# Side-chain replacements in a minibinder against an Adlercreutzia single-stranded DNA-binding protein

A tryptophan on a β-strand was the most distinctive residue of this site on the single-stranded DNA-binding protein from Adlercreutzia. The site consisted mostly of strands, and the binder was a helical miniprotein of 74 residues. All structures and binding outcomes here were computed, and none was measured.

Target sequence: MSINVTILDGNVTRDAELRTTQSGTKVLSFGFANNRRRGDQEHTTFIDCTIFGERAEKLAPHIQKGTGLVLQGTLTWSQWERDGQKRSKHELIVDQLSFMHARKSEDEGEAAPEPAPVIAGDLYDDDIPF

Starting binder: SSEEMYERVFRRAYIALRQIVAEYGPDNLAEILRRIEALVERYGTEAGMSESDKERLKNDMREMMELILPERFQ

Predicted starting complex, target first:
Amino acid sequence: MSINVTILDGNVTRDAELRTTQSGTKVLSFGFANNRRRGDQEHTTFIDCTIFGERAEKLAPHIQKGTGLVLQGTLTWSQWERDGQKRSKHELIVDQLSFMHARKSEDEGEAAPEPAPVIAGDLYDDDIPF
Amino acid sequence: SSEEMYERVFRRAYIALRQIVAEYGPDNLAEILRRIEALVERYGTEAGMSESDKERLKNDMREMMELILPERFQ
């Protein structure tokens, strides 16, 4: 019907909080910061993120302050009033994520040649079944 | 799987709930509930969700509403 896809990389700003409904549905919440550098300028966008479902429970211990992630989700925005003041919030409803490994920040050109994987038979879609 | 379907409909309903809460505010709880329950019924029927899973989802949305309201209005 409509398209709403947001993709961000960045870091978790606070440890993830896992909640479970009475029916057993898992809801994981965390803060996230996207940092974008352009020249000598850096811009940070903060957004609250939510993950639902059974995967949320498995992810919770791995999503802590500082954790690097790539997120794909639906961007939502709401506006309301409280005590005569307008308030608003963006939230990312996460559909997919990947963990980012810590980068090396060495400037001394450390070479780390990795042996090329040998792939026989061009099997790319599955684990080899047995 | 039925749980993957449940999560997909939950996500859709949660997004709608946030918009309904924003529109009607903390003083219109009955209206919020009526609207989200109607959407759960529609979304669940479209997805082929069982009656028991639709009832589960309505209860889950009530719990989500109770989480969202204090965050926005307290």

In the starting model, the binder's helix 1 lay across target residues including Phe52, Ile93 and Glu91. Helix 3 ran from the target's Thr21–Thr25 turn to its tryptophan, Trp80. Each variant was made from the best design so far and compared with it.

## Glu3→His

Glu3→His scored far below the starting design. Glu3, in helix 1, had sat near the like charge of target Glu54, whereas histidine packed against that residue and hydrogen-bonded to it. Elsewhere, binder Ile15 lost target Thr76 and binder Arg56 lost its bond to target Thr25. Those losses may have outweighed an apparently favorable local change.

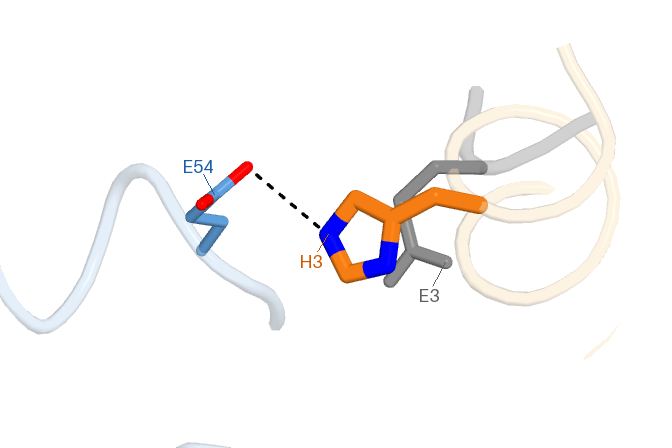
Glu3→His beside target Glu54, with the old side chain in gray, the new one in orange and target residues in blue. Only one of the repeated predictions is pictured each time, with dashes for its possible hydrogen bonds; the discussion ignores those that don't recur across predictions.

## Arg56→His

With Arg56→His in helix 3, the design fell far below the start. Arginine had packed on target Ser23 and hydrogen-bonded to Ser23 and Thr25. The shorter histidine only grazed Ser23, and the binder shifted on the target. It probably lacked the reach to hold this turn.

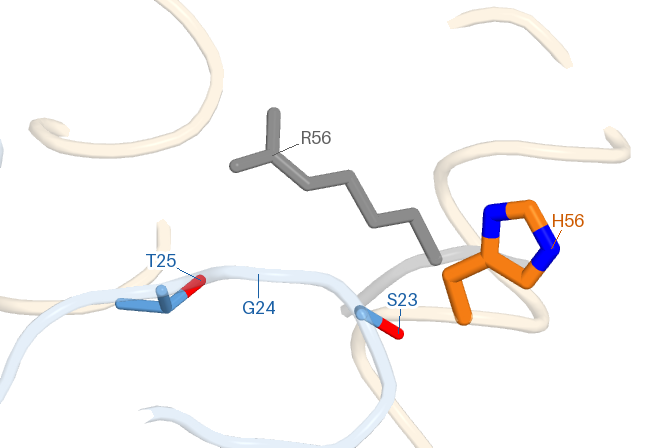
Arg56→His with target Ser23, Gly24 and Thr25.

## Phe73→Gln

The Phe73→Gln variant also scored far below the start. Phe73, at the end of helix 3, had rested against target Trp80, but glutamine found no stable partner. The binder moved, and its Arg72 lost hydrogen bonds to target Ser78 and Trp80. Ring-against-ring packing likely anchored this end of the helix.

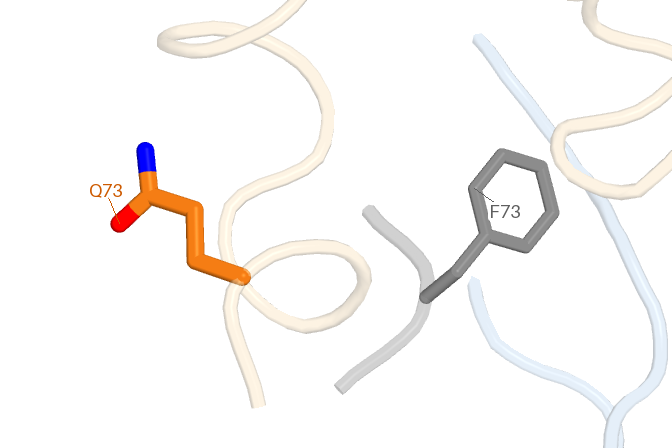
Phe73→Gln with the old binder laid onto the new pose and no target residue close enough to draw.

## Arg18→Tyr

Arg18→Tyr came in below the start. In helix 1, tyrosine traded arginine's salt bridge with target Glu91 for a hydrogen bond and added packing on target Thr76 and Ser78. Binder Arg72 and Gln74 also lost their backbone bonds to target Trp80 and Arg82. The extra packing apparently could not replace the charge pair and those bonds.

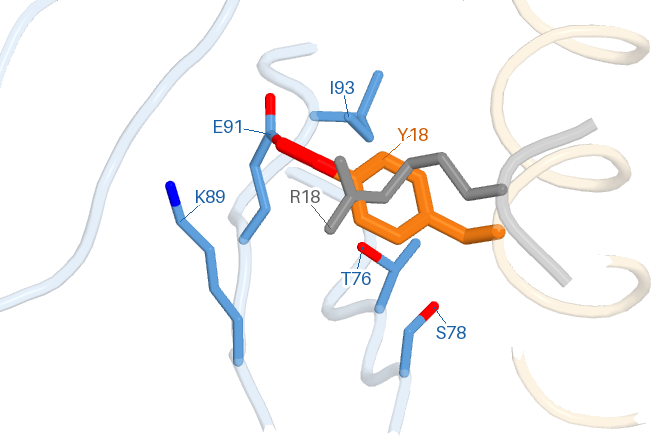
Arg18→Tyr among target Thr76, Ser78, Lys89, Glu91 and Ile93.

## Ala16→Glu

Ala16→Glu scored above the start and was carried forward as the best design so far. Neither side chain at this helix 1 position made a lasting contact with the target, so the contacts did not explain the gain. An effect on the binder's own helix or charge balance was possible.

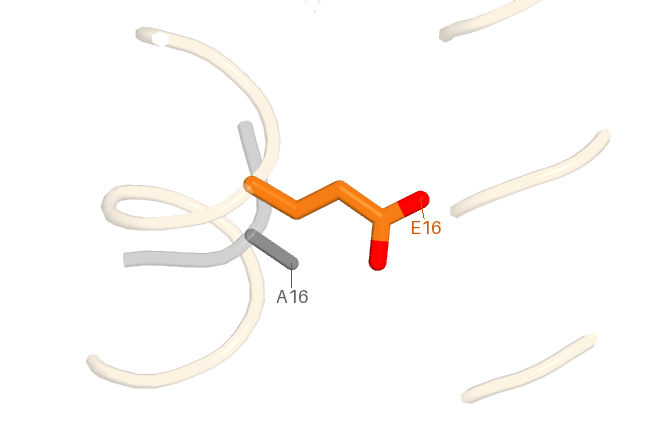
Ala16→Glu, with no target residue close enough to draw.

## Gln19→Met

Gln19→Met put the design below the best so far, which now carried Glu16. In that model, Gln19 of helix 1 hydrogen-bonded to the backbone of target Trp77 and packed on Ser78. Methionine kept neither contact, suggesting that a polar amide suited this stretch of strand better than a nonpolar chain of similar length.

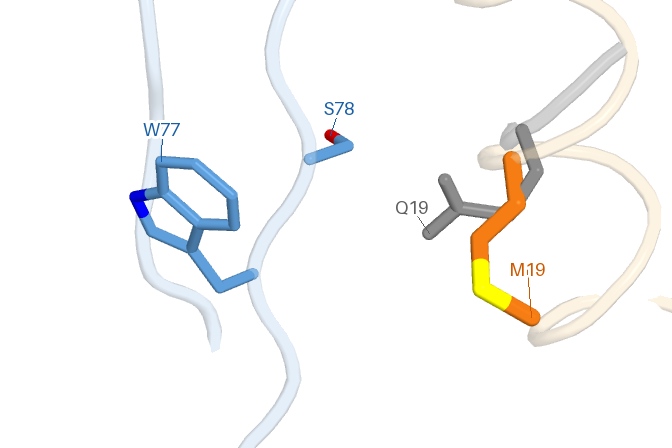
Gln19→Met beside target Trp77 and Ser78.

## Pro70→Glu

The Pro70→Glu variant scored above the best design so far and took its place, retaining Glu16. Neither proline nor glutamate steadily touched the target. Proline lacks the backbone NH used in helical hydrogen bonding, so removing it may have helped helix 3, although the contacts offered no explanation.

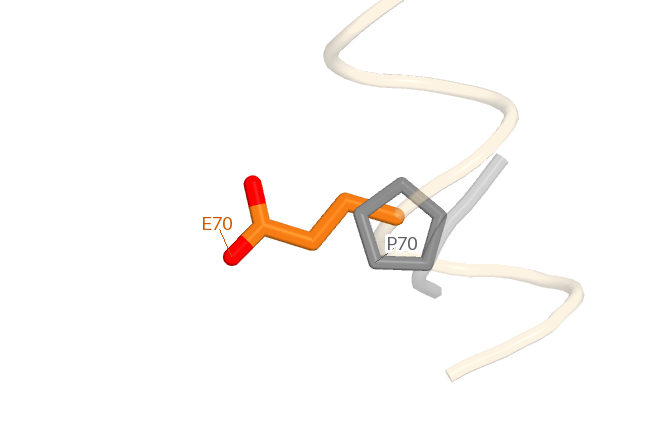
Pro70→Glu, with no target residue near enough to be shown.

## Arg56→Tyr

Arg56→Tyr scored below the design carrying Glu16 and Glu70. Tyrosine still packed on target Ser23 but made neither of arginine's hydrogen bonds to Ser23 and Thr25, and binder Glu63 stopped packing on target Gln22. As with histidine, a ring seemed a poor substitute for a long, flexible hydrogen-bond donor.

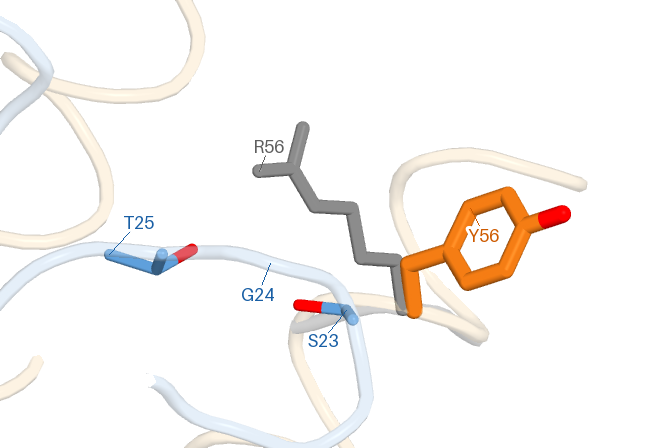
Arg56→Tyr with target Ser23, Gly24 and Thr25.

## Tyr14→Asn

Tyr14→Asn scored about level with the best design so far and was not kept. Tyrosine, in helix 1, had packed on target Phe52 and Ile93, while the smaller asparagine reached only Phe52. Binder Arg11 gained a hydrogen bond to the Ile93 backbone, and binder Arg72 gained a salt bridge with target Glu91. These may have offset the lost packing.

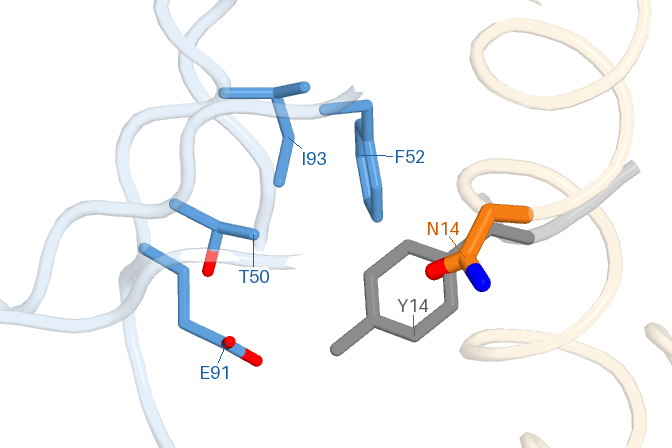
Tyr14→Asn among target Thr50, Phe52, Glu91 and Ile93.

## Glu63→Val

After Glu63→Val, the design dropped far below the best so far. From helix 3, glutamate had packed on target Thr21 and Gln22 and hydrogen-bonded to the Gln22 backbone. Valine, short and without a polar tip, held none of these contacts, which probably loosened the grip on the turn.

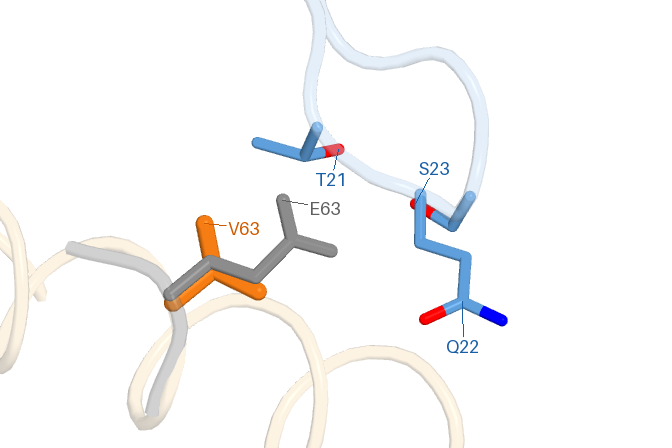
Glu63→Val facing target Thr21, Gln22 and Ser23.

## Glu63→Lys

Glu63→Lys likewise scored far below the best design so far. Lysine was long enough to pack on target Thr21 but lost Gln22, and binder Phe10 came away from target Val27. Together with valine, this suggested that the position needed an acceptor for the Gln22 backbone NH, which neither replacement could supply.

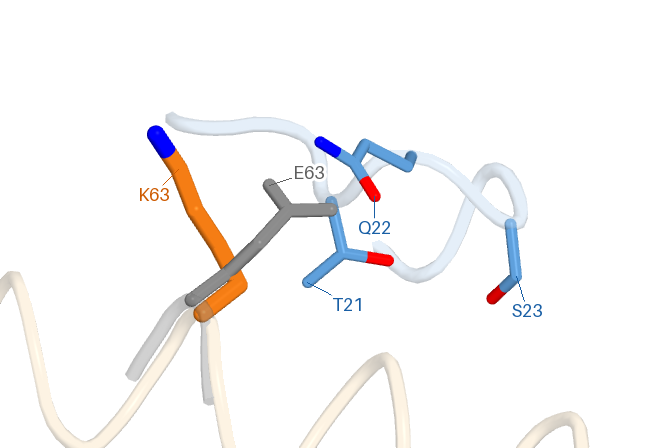
Glu63→Lys facing target Thr21, Gln22 and Ser23.

## Glu3→Ile

Glu3→Ile finished roughly even with the best design so far, which stayed unchanged. Isoleucine removed the like-charge pairing with target Glu54 and made only faint contact with it. At the other end of the interface, binder Gln74 lost its backbone bond to target Arg82. Relieving the apparent repulsion brought no net predicted benefit.

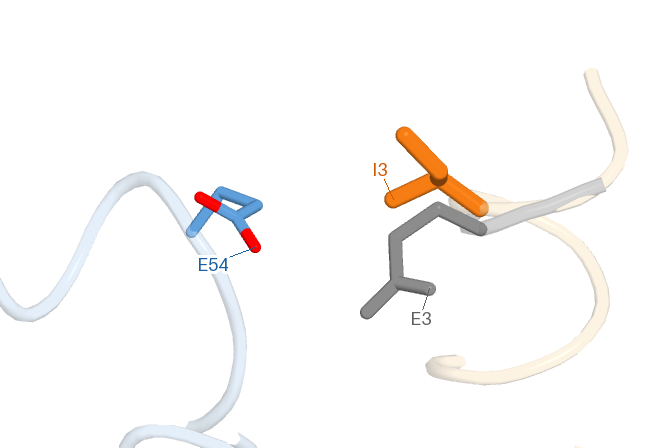
Glu3→Ile beside target Glu54.

## Arg56→Leu

Arg56→Leu landed below the best design so far. Like tyrosine, leucine packed on target Ser23 without hydrogen-bonding to the turn, and binder Glu63 again lost its packing on target Gln22. Histidine, tyrosine and leucine had all given up arginine's bonds to Ser23 and Thr25, making those the likeliest source of its advantage.

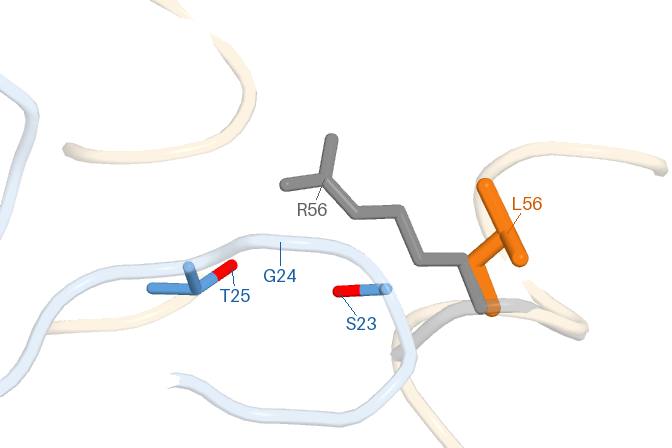
Arg56→Leu with target Ser23, Gly24 and Thr25.

## Glu3→Tyr

The Glu3→Tyr variant scored below the best design so far. Tyrosine replaced the like-charge pairing with packing on target Glu54, and no other contacts changed. Both rings tried here had pressed against Glu54 and lost ground, whereas isoleucine had hardly touched it and stayed level. Close packing there may have been unfavorable, though the contacts did not show why.

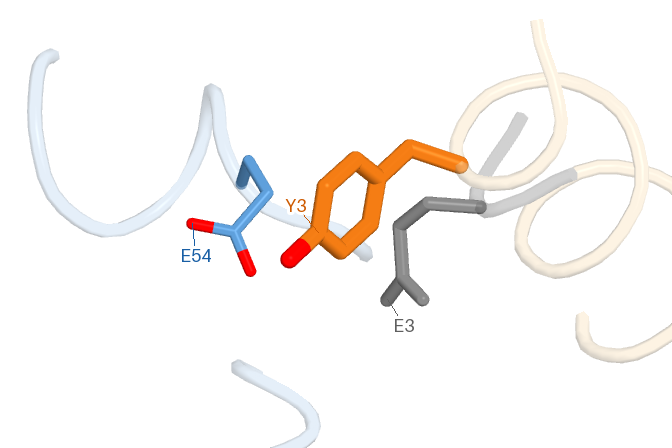
Glu3→Tyr beside target Glu54.

## Ile15→Arg

With Ile15→Arg, the design scored below the best so far. Arginine kept this helix 1 position's packing on target Thr76 and Ile93 and extended it to Thr74, while binder Gln19 stopped packing on target Ser78. The new charge found no salt-bridge partner, and a compact nonpolar side chain probably fitted better.

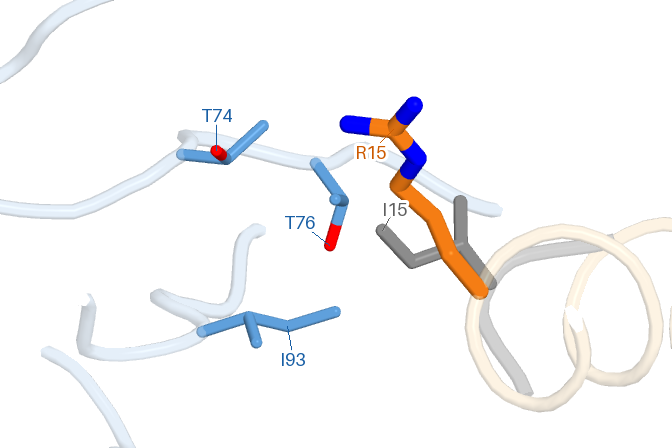
Ile15→Arg over target Thr74, Thr76 and Ile93.

## Asp60→Lys

Asp60→Lys fell below the best design so far. Aspartate, in helix 3, had hydrogen-bonded to the target's Thr21, Ser23 and Thr25 and packed on Thr21. Lysine kept the Ser23 and Thr25 bonds but lost Thr21. Binder Glu7 also lost target Gly53 and Glu54, and binder Arg11 came near the like charge of target Arg55. A short carboxylate seemed better matched to this cluster of hydroxyls.

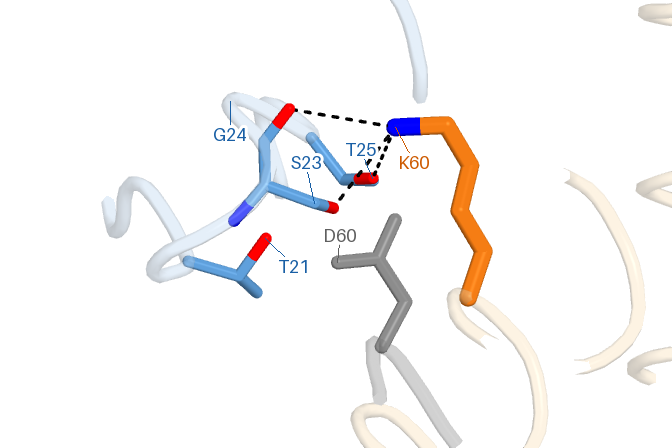
Asp60→Lys with target Thr21, Ser23, Gly24 and Thr25.

## Ile15→Leu

Ile15→Leu scored below the best design so far. Leucine packed on the same target residues, Thr76 and Ile93, so the contacts did not account for the difference. Since arginine had also lost ground here, isoleucine's β-branched shape may have mattered beyond its hydrophobicity.

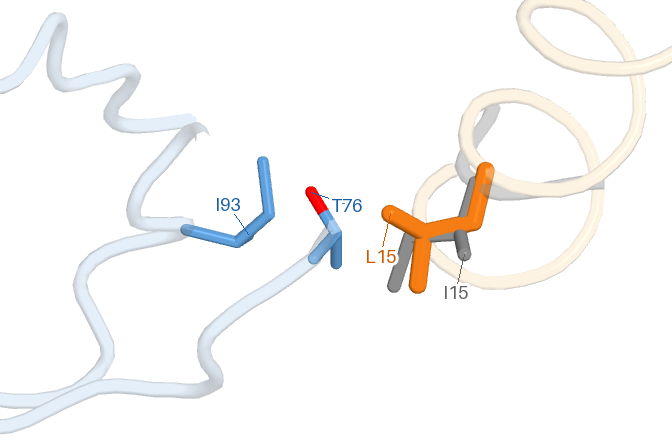
Ile15→Leu over target Thr76 and Ile93.

## Arg72→Met

Arg72→Met scored above the best design so far and was kept. Near the end of helix 3, methionine gave up arginine's hydrogen bond to target Ser78 but retained the packing and backbone bond with Trp80. Binder Gln19 switched from packing on Ser78 to hydrogen-bonding with it, and binder Tyr14 packed on target Glu91 in place of Arg18. Binder Glu71 was also no longer near the like charge of target Asp48. An uncharged, flexible chain may have suited the tryptophan while leaving Ser78 to Gln19.

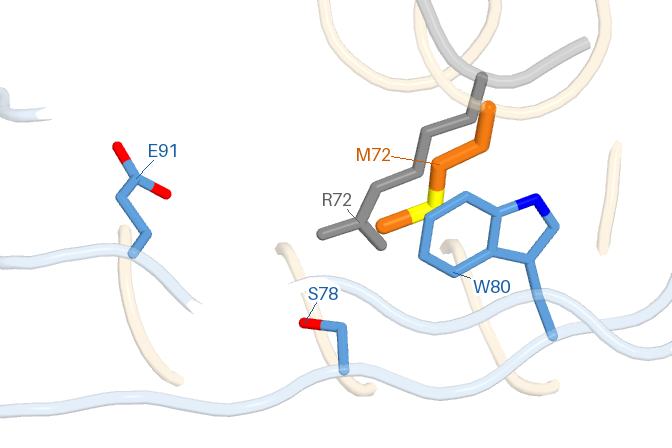
Arg72→Met with target Ser78, Trp80 and Glu91.

## The final design and what the target wants

The best design overall carried Ala16→Glu + Pro70→Glu + Arg72→Met. It scored far above the start, and its interface was predicted with confidence.

Final binder: SSEEMYERVFRRAYIELRQIVAEYGPDNLAEILRRIEALVERYGTEAGMSESDKERLKNDMREMMELILEEMFQ

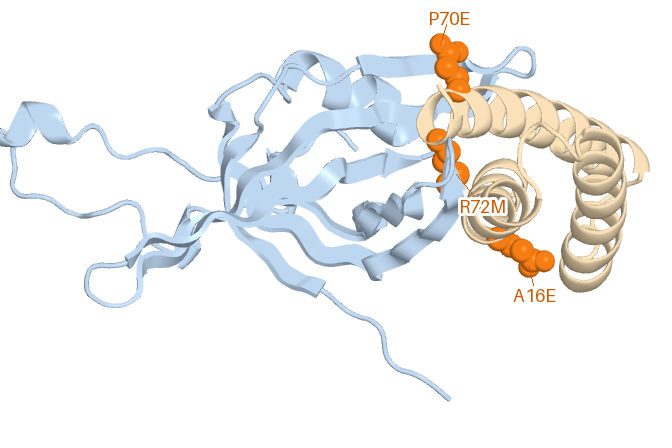
The final complex, with the target in pale blue, the binder in pale orange and the side chains that differ from the start as orange spheres.

At the target's Thr21–Thr25 turn, the predictions favored specific polar partners: a long donor at binder position 56, a short carboxylate at 60, and a glutamate at 63 to reach the Gln22 backbone. At target Trp80, they favored Phe73 with methionine beside it at 72.

Along helix 1, they favored Ile15 against target Thr76 and Ile93, Arg18 opposite Glu91, and Gln19 beside Trp77 and Ser78. Binder position 14 tolerated asparagine. Binder Phe10 on target Phe52 and binder Arg11 paired with target Asp95 also contributed to the modelled interface, but neither was varied. Away from the interface, glutamate was favored at binder positions 16 and 70 for reasons that remained uncertain.

The predictions argued against trading the hydrogen bonds at the turn for packing alone, reversing the charge at 60 or 63, making position 73 polar, or placing a ring against target Glu54.